# A minibinder against a HotDog ACOT-type domain

The target is a bacterial protein containing a HotDog ACOT-type domain, a fold in which a β-sheet wraps around a long helix.

Target sequence, which may be one domain of the protein: MTIKPPSELPAIRINMMPKDTNAYGSIFGGVILSLIDLAAANEAERQAPHRYLTVAMDQIAFHQPVRMGDIVTLWAETLHVGRTSIRVRVKVLARARRSPHEAEVTTAEVTMVAVDEAGRPIPVMPEPVAT

Starting minibinder, 69 residues: MTPRERMELGQYIFGLLVDEARHEHIQEHGPEGPEMTFSIKLLPENGVSLFLRKPDGEEIDIEFYVKDN

Folding the sequences together gives this model.
């Protein structure tokens, strides 16, 4: 099995909306985590087109808050493909409108498991036929 | 509750904890300081594990389980 190289396109690019703001004036961390999950799923499907279940999000670092109206770009890269799992690193970049300067605001590593319709783990890549 | 719904719930709850911890840190020490680090994991028997290390080194470790009917 060969891991596809990192995509030349972001997994997600989005403008942050006012409705996602927390009580402290920044974008709710739960929204950021949900986008990370989706970006990781997009990358896992790019490697092999299955249903995926997120079983862990770790190494998560929040470097700085995301503000309402920021343009957020999520880059996803496959780190490892196991038998039934894919581990993806997601970098979250943000920039204010009218600024060229992006900053890395969050990073995470996500573990996705390929599953069948019953939710049981399945191989990410076809297993070799035994001879 | 499906495993996907449990992860989504974990993300939501954890988002609240992170936002609160960051706000407290800024109130006490200003906007600069060490990063918060954390993890979210599904556990057997409908569980979710949430782990957070605050910038001051304090750790929050929460496990919860969704009861099936």
């Amino acid at each position: 099995m060969t891991i596809k190289p990192p995509s030349e396109l972001p997994a997600i690019r989005i403008n942050m909306m006012p409705k996602d703001t927390n009580a402290y004036g920044s974008i709710f961390g739960g929204v950021i985590l949900s986008l990370i999950d989706l970006a990781a799923a997009n990358e896992a499907e790019r490697q092999a087109p299955h249903r995926y279940l997120t079983v862990a999000m770790d190494q998560i670092a929040f470097h700085q808050p995301v503000r309402m109206g920021d343009i957020v770009t999520l880059w996803a890269e496959t780190l490892h493909v196991g038998r039934t799992s894919i581990r993806v690193r997601v970098k979250v970049l943000a920039r204010a409108r009218r600024s060229p300067h992006e900053a890395e605001v969050t990073t995470a590593e996500v573990t996705m498991v390929a599953v069948d319709e019953a939710g049981r783990p399945i191989p990410v890549m076809p297993e070799p036929v035994a001879t | 509750m499906t495993p996907r719904e449990r992860m989504e719930l974990g993300q939501y709850i954890f988002g609240l904890l992170v936002d609160e911890a960051r706000h407290e840190h800024i109130q006490e020490h200003g906007p600069e300081g060490p990063e918060m680090t954390f993890s979210i994991k599904l556990l057997p028997e409908n569980g979710v594990s949430l782990f957070l290390r605050k910038p001051d080194g304090e750790e929050i470790d929460i496990e919860f389980y969704v009861k099936d009917n």

The site has three parts: an exposed strand edge running from Tyr52 to Phe62, a neighboring helix carrying Gly29, Leu33 and Asp37, and a loop presenting Asn22, Tyr24 and Phe28. The binder lays its first helix across this surface and pairs its first strand with the target's edge. All structures and outcomes described here are computed, not measured.

## Trial 1: D19W

Replacing Asp19 in the binder's first helix with tryptophan is expected to reduce affinity. Aspartate hydrogen-bonds to the target's Asn22 and Gly29 backbone. The indole rests against Gly29 and Phe62 but makes neither bond, suggesting that nonpolar bulk is a poor substitute for these polar contacts.

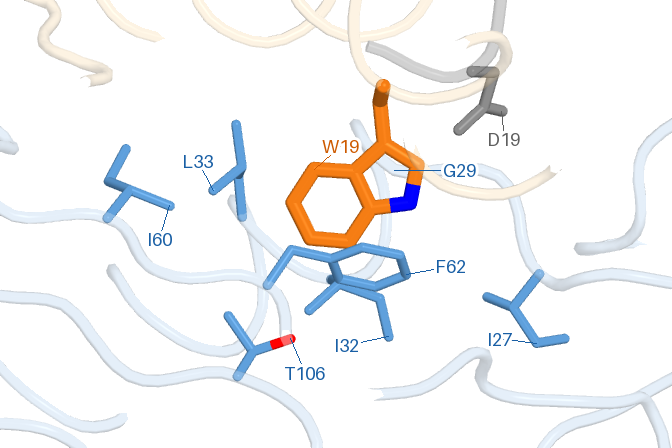
D19W, with the old side chain in gray, the new one in orange and target residues, including Gly29 and Phe62, in blue. Throughout, dashed lines are the polar contacts of just the one model drawn; the text counts only contacts that most of the models share.

## Trial 2: Q11K

With lysine in place of Gln11 in the same helix, predicted binding is essentially unchanged. Both side chains lie against the target's Leu33 and Met57, and a hydrogen bond to its Asp37 becomes a salt bridge. The binder's Glu8 now also sits near Asp37, so repulsion may offset the new attraction. Glutamine stays.

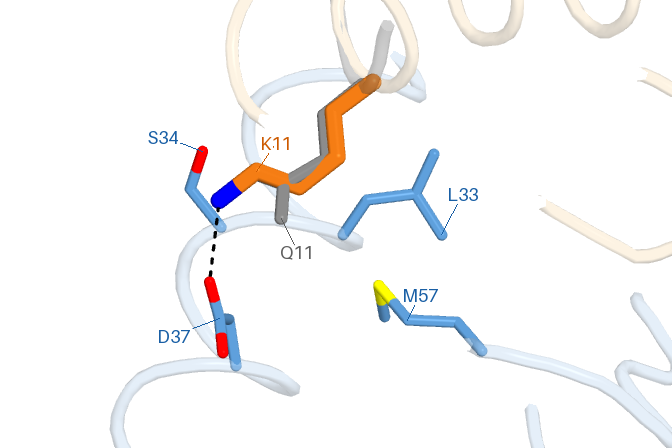
Q11K beside the target's Leu33, Asp37 and Met57.

## Trial 3: L42W

Tryptophan for Leu42, on the binder's first strand, is disfavored by the calculation. The backbone hydrogen bond to the target's Val55 survives, but the side chain trades contact with Leu53 for Thr54 and Ala56. The binder's Arg4, Phe38 and Ser39 each lose a contact, so the large ring may unsettle the wider fit.

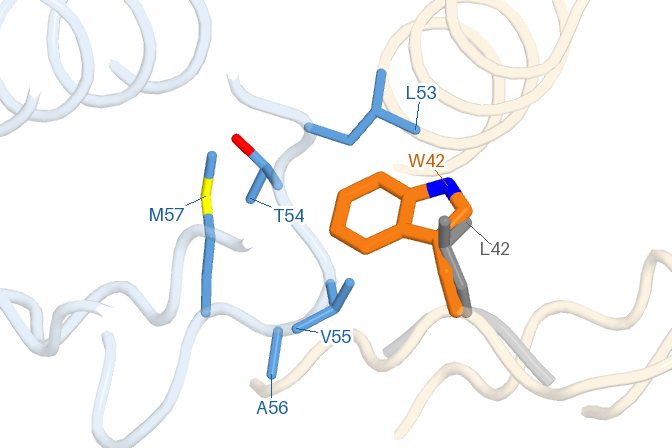
L42W along the target's Leu53 to Met57.

## Trial 4: D19E

Lengthening the binder's Asp19 to glutamate gives what is expected to be a weaker binder. The charge remains, as do the bond to the target's Gly29 backbone and the contact with Phe28, but Asn22 is no longer engaged. One extra methylene probably leaves the carboxylate poorly placed to serve both hydrogen-bond partners.

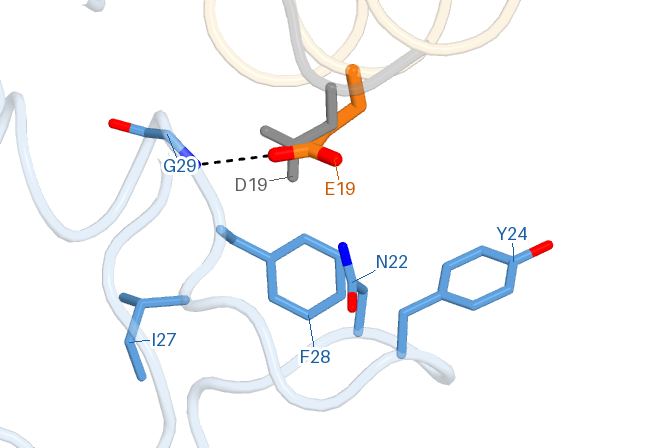
D19E near the target's Asn22, Phe28 and Gly29.

## Trial 5: F38A

Changing Phe38 on the binder's first strand to alanine is expected to enhance affinity greatly. Phenylalanine touches the target's Leu33, Ile60 and Phe62 and shares a backbone hydrogen bond with Ile60. Alanine keeps both interactions with Ile60 and adds a backbone bond to the target's Gln59. Removing the ring plausibly lets the strands pair more comfortably. The working design now carries F38A.

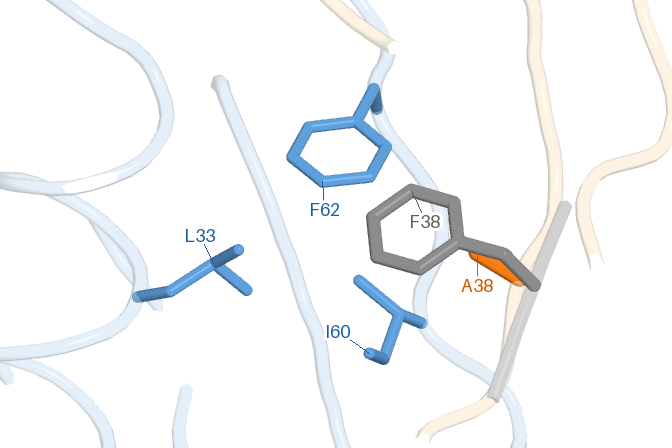
F38A among the target's Leu33, Ile60 and Phe62.

## Trial 6: D19N

Predicted binding is sharply reduced when the binder's Asp19 becomes asparagine. The amide still bonds to the target's Asn22 but loses the Gly29 backbone, and the binder's Glu20 loses its bond to the target's Tyr24. Backbone NH groups near the start of a helix often suit a carboxylate, which may explain why a neutral group of similar size falls short.

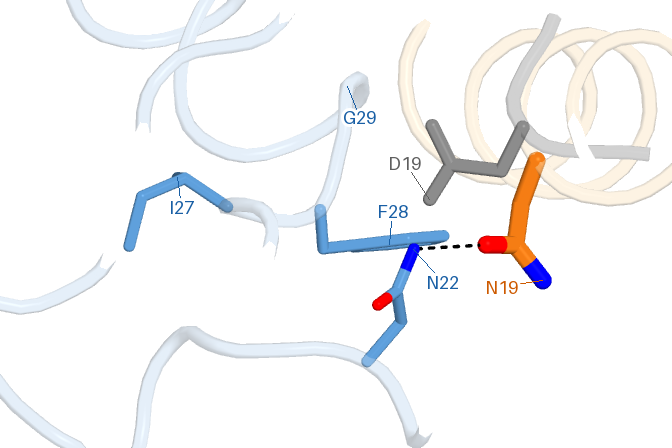
D19N with the target's Asn22, Phe28 and Gly29.

## Trial 7: M36Q

The calculation strongly disfavors glutamine in place of Met36 on the binder's first strand. Either residue pairs with the backbone of the target's Phe62 and packs against it, so the contacts alone do not explain the result. A polar amide may be costlier to bury there than a thioether.

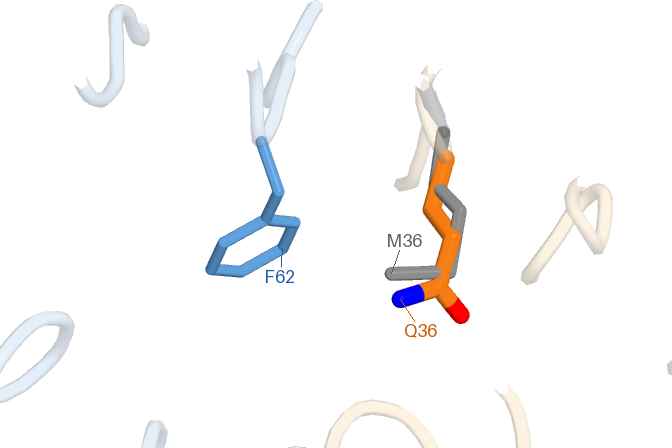
M36Q next to the target's Phe62.

## Trial 8: H23L

With leucine replacing His23 in its first helix, the design is expected to be a much weaker binder. Leucine, like histidine, leans on the target's Tyr24. The losses occur nearby, where the binder's Asp19 and Glu20 give up their hydrogen bonds to the target's Asn22 and Tyr24, respectively. The penalty therefore seems indirect.

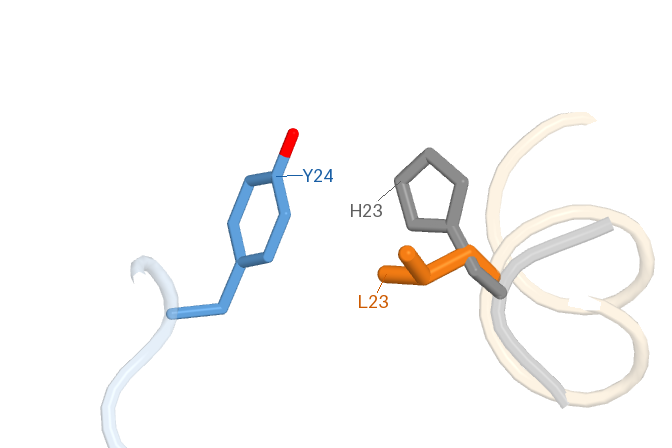
H23L beside the target's Tyr24.

## Trial 9: K41I

Exchanging Lys41 on the binder's first strand for isoleucine leaves predicted binding about the same. Both residues contact the target's Ala56, while the binder's Ile40 slips away from the target's Ile60. Branched side chains like isoleucine generally suit strands, but no advantage appears here, and lysine is retained.

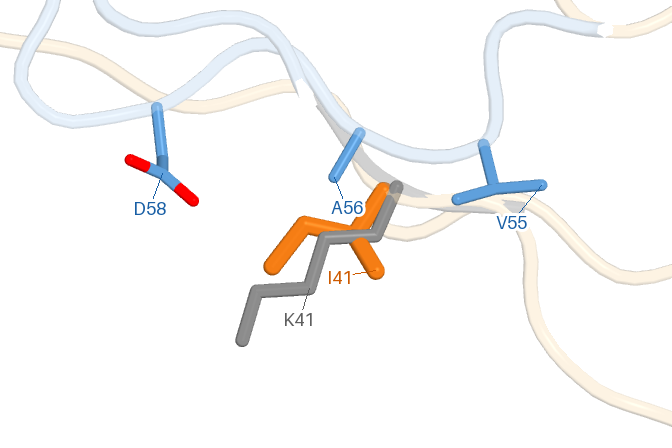
K41I near the target's Val55, Ala56 and Asp58.

## Trial 10: F14L

Leucine for Phe14, in the binder's first helix, is favored by the calculation. Each packs against the target's Leu33, and no new contact accounts for the gain, though a smaller side chain may fit more easily. The binder's Ile40 parts from the target's Ile60, and Ala38 loses its bond to the target's Gln59, so that bond appears dispensable. F14L joins F38A in the working design.

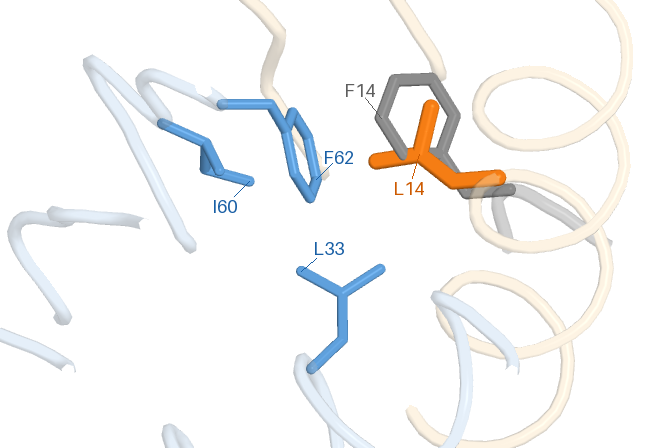
F14L with the target's Leu33, Ile60 and Phe62.

## Trial 11: E35H

Histidine in place of Glu35, in a binder loop, is expected to have little effect on affinity. It preserves a hydrogen bond to the target's His63, although packing against that residue lapses. A negative charge seems unnecessary for this contact. The change is not carried forward.

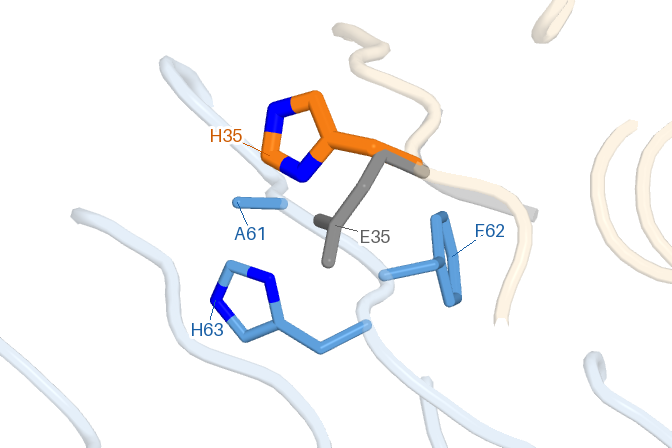
E35H near the target's Ala61, Phe62 and His63.

## Trial 12: H23D

Predicted binding holds steady when the binder's His23 becomes aspartate. Contact with the target's Tyr24 persists, while the binder's Glu20 loses its bond to that tyrosine, as it does with H23L. This time the binder's Asp19 keeps its partners, hinting that their disturbance is the costlier part of H23L, though that trial precedes F14L. Histidine stays.

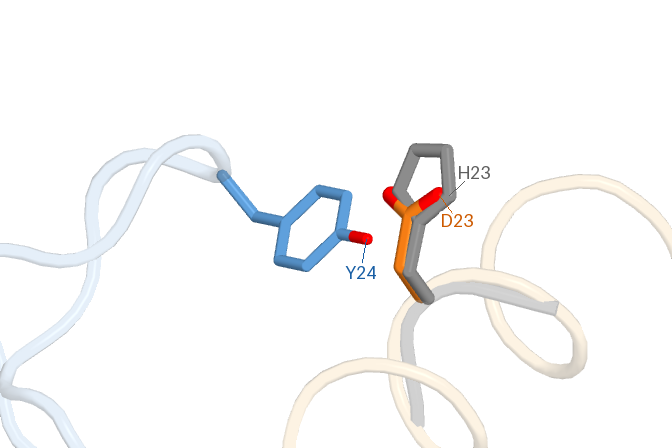
H23D next to the target's Tyr24.

## Trial 13: L14A

Shortening the binder's Leu14 to alanine is neither favored nor disfavored by the calculation. Alanine only grazes the target's Leu33, but the binder's Ile40 regains contact with the target's Ile60, perhaps in compensation. Shedding the phenyl ring may thus matter more than having leucine itself. The working design keeps leucine.

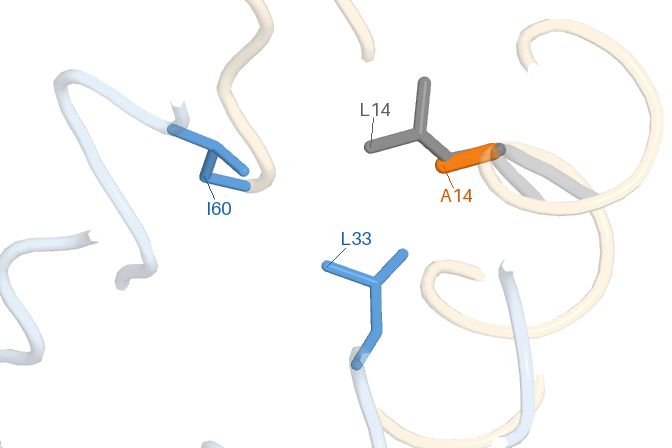
L14A with the target's Leu33 and Ile60.

## Trial 14: P3Y

Tyrosine for Pro3, at the start of the binder's first helix, is expected to give a binder of similar strength. Both rings rest on the target's Leu53, and the larger one finds no additional partner. Proline remains.

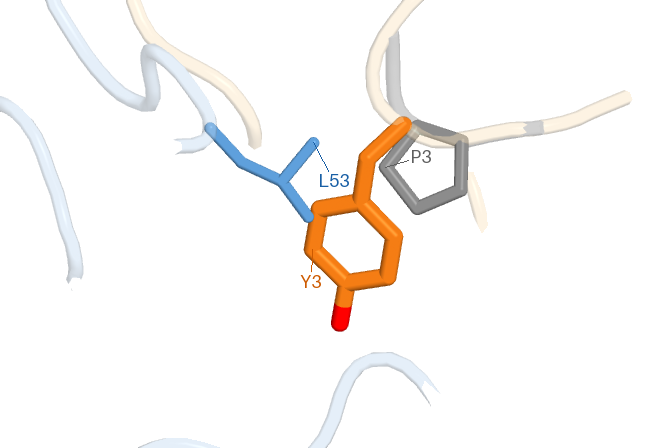
P3Y beside the target's Leu53.

## Trial 15: H23Y

Replacing the binder's His23 with tyrosine makes little difference to predicted binding. The new ring meets the target's Tyr24 as histidine does, and the neighboring hydrogen bonds survive. This fits a position that tolerates variety so long as the binder's Asp19 is undisturbed. The change is not adopted.

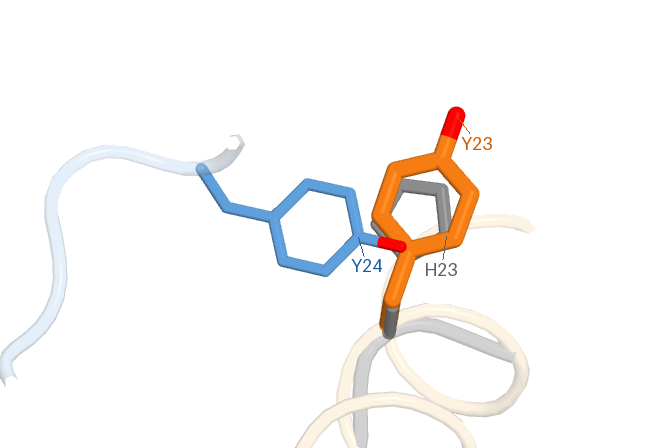
H23Y with the target's Tyr24.

## Trial 16: G15K

Putting lysine at Gly15 in the binder's first helix is expected to reduce affinity severely. Glycine lightly brushes the target's Phe28, Gly29, Gly30 and Leu33. Lysine presses on Gly30, while the binder's Tyr12 and Leu16 lose contact with Phe28 and its Gln11 loses the bond to the target's Asp37. The long side chain probably props the helix away from the surface.

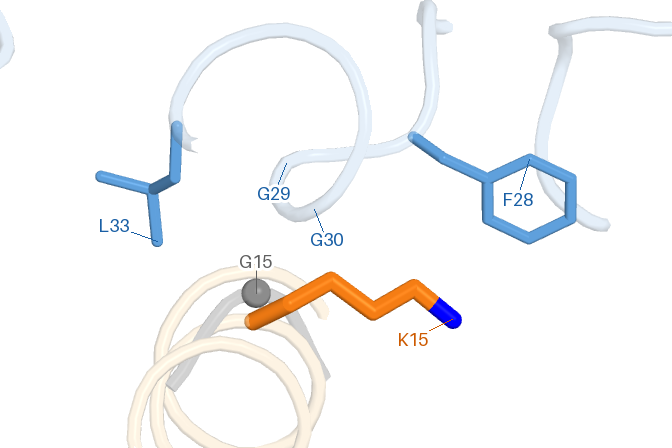
G15K among the target's Phe28, Gly29, Gly30 and Leu33.

## The final design

The best design of the series carries F38A and F14L and is expected to be a much stronger binder than the starting one. Its interface is predicted with confidence.

Final sequence: MTPRERMELGQYILGLLVDEARHEHIQEHGPEGPEMTASIKLLPENGVSLFLRKPDGEEIDIEFYVKDN

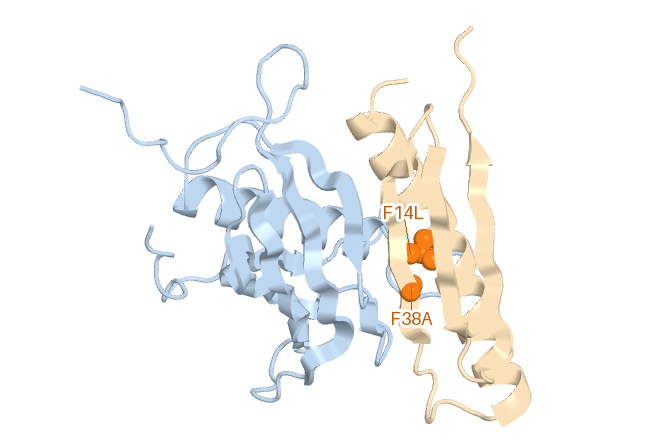
The final complex, with the target in pale blue, the binder in pale orange and the side chains changed by F14L and F38A as orange spheres.

## What this target wants from a binder

The predictions favor a strand that extends the target's sheet, with the binder's Met36, Ala38, Ile40 and Leu42 pairing through their backbones with the target's Phe62, Ile60, Met57 and Val55. Along this strand they prefer a small side chain at 38, nonpolar methionine over glutamine at 36, and leucine over bulky tryptophan at 42.

On the binder's helix, they favor glycine at 15, where the target comes close, and leucine or alanine over phenylalanine at 14. Aspartate is preferred at 19, apparently because its length and charge suit both the target's Asn22 and its Gly29 backbone. Binder positions 3, 11, 35 and 41 tolerate the one alternative tried at each, and 23 accepts aspartate or tyrosine, though leucine is disfavored. Overall, the calculations argue against crowding the close-fitting surfaces or disturbing the hydrogen bonds of the binder's Asp19.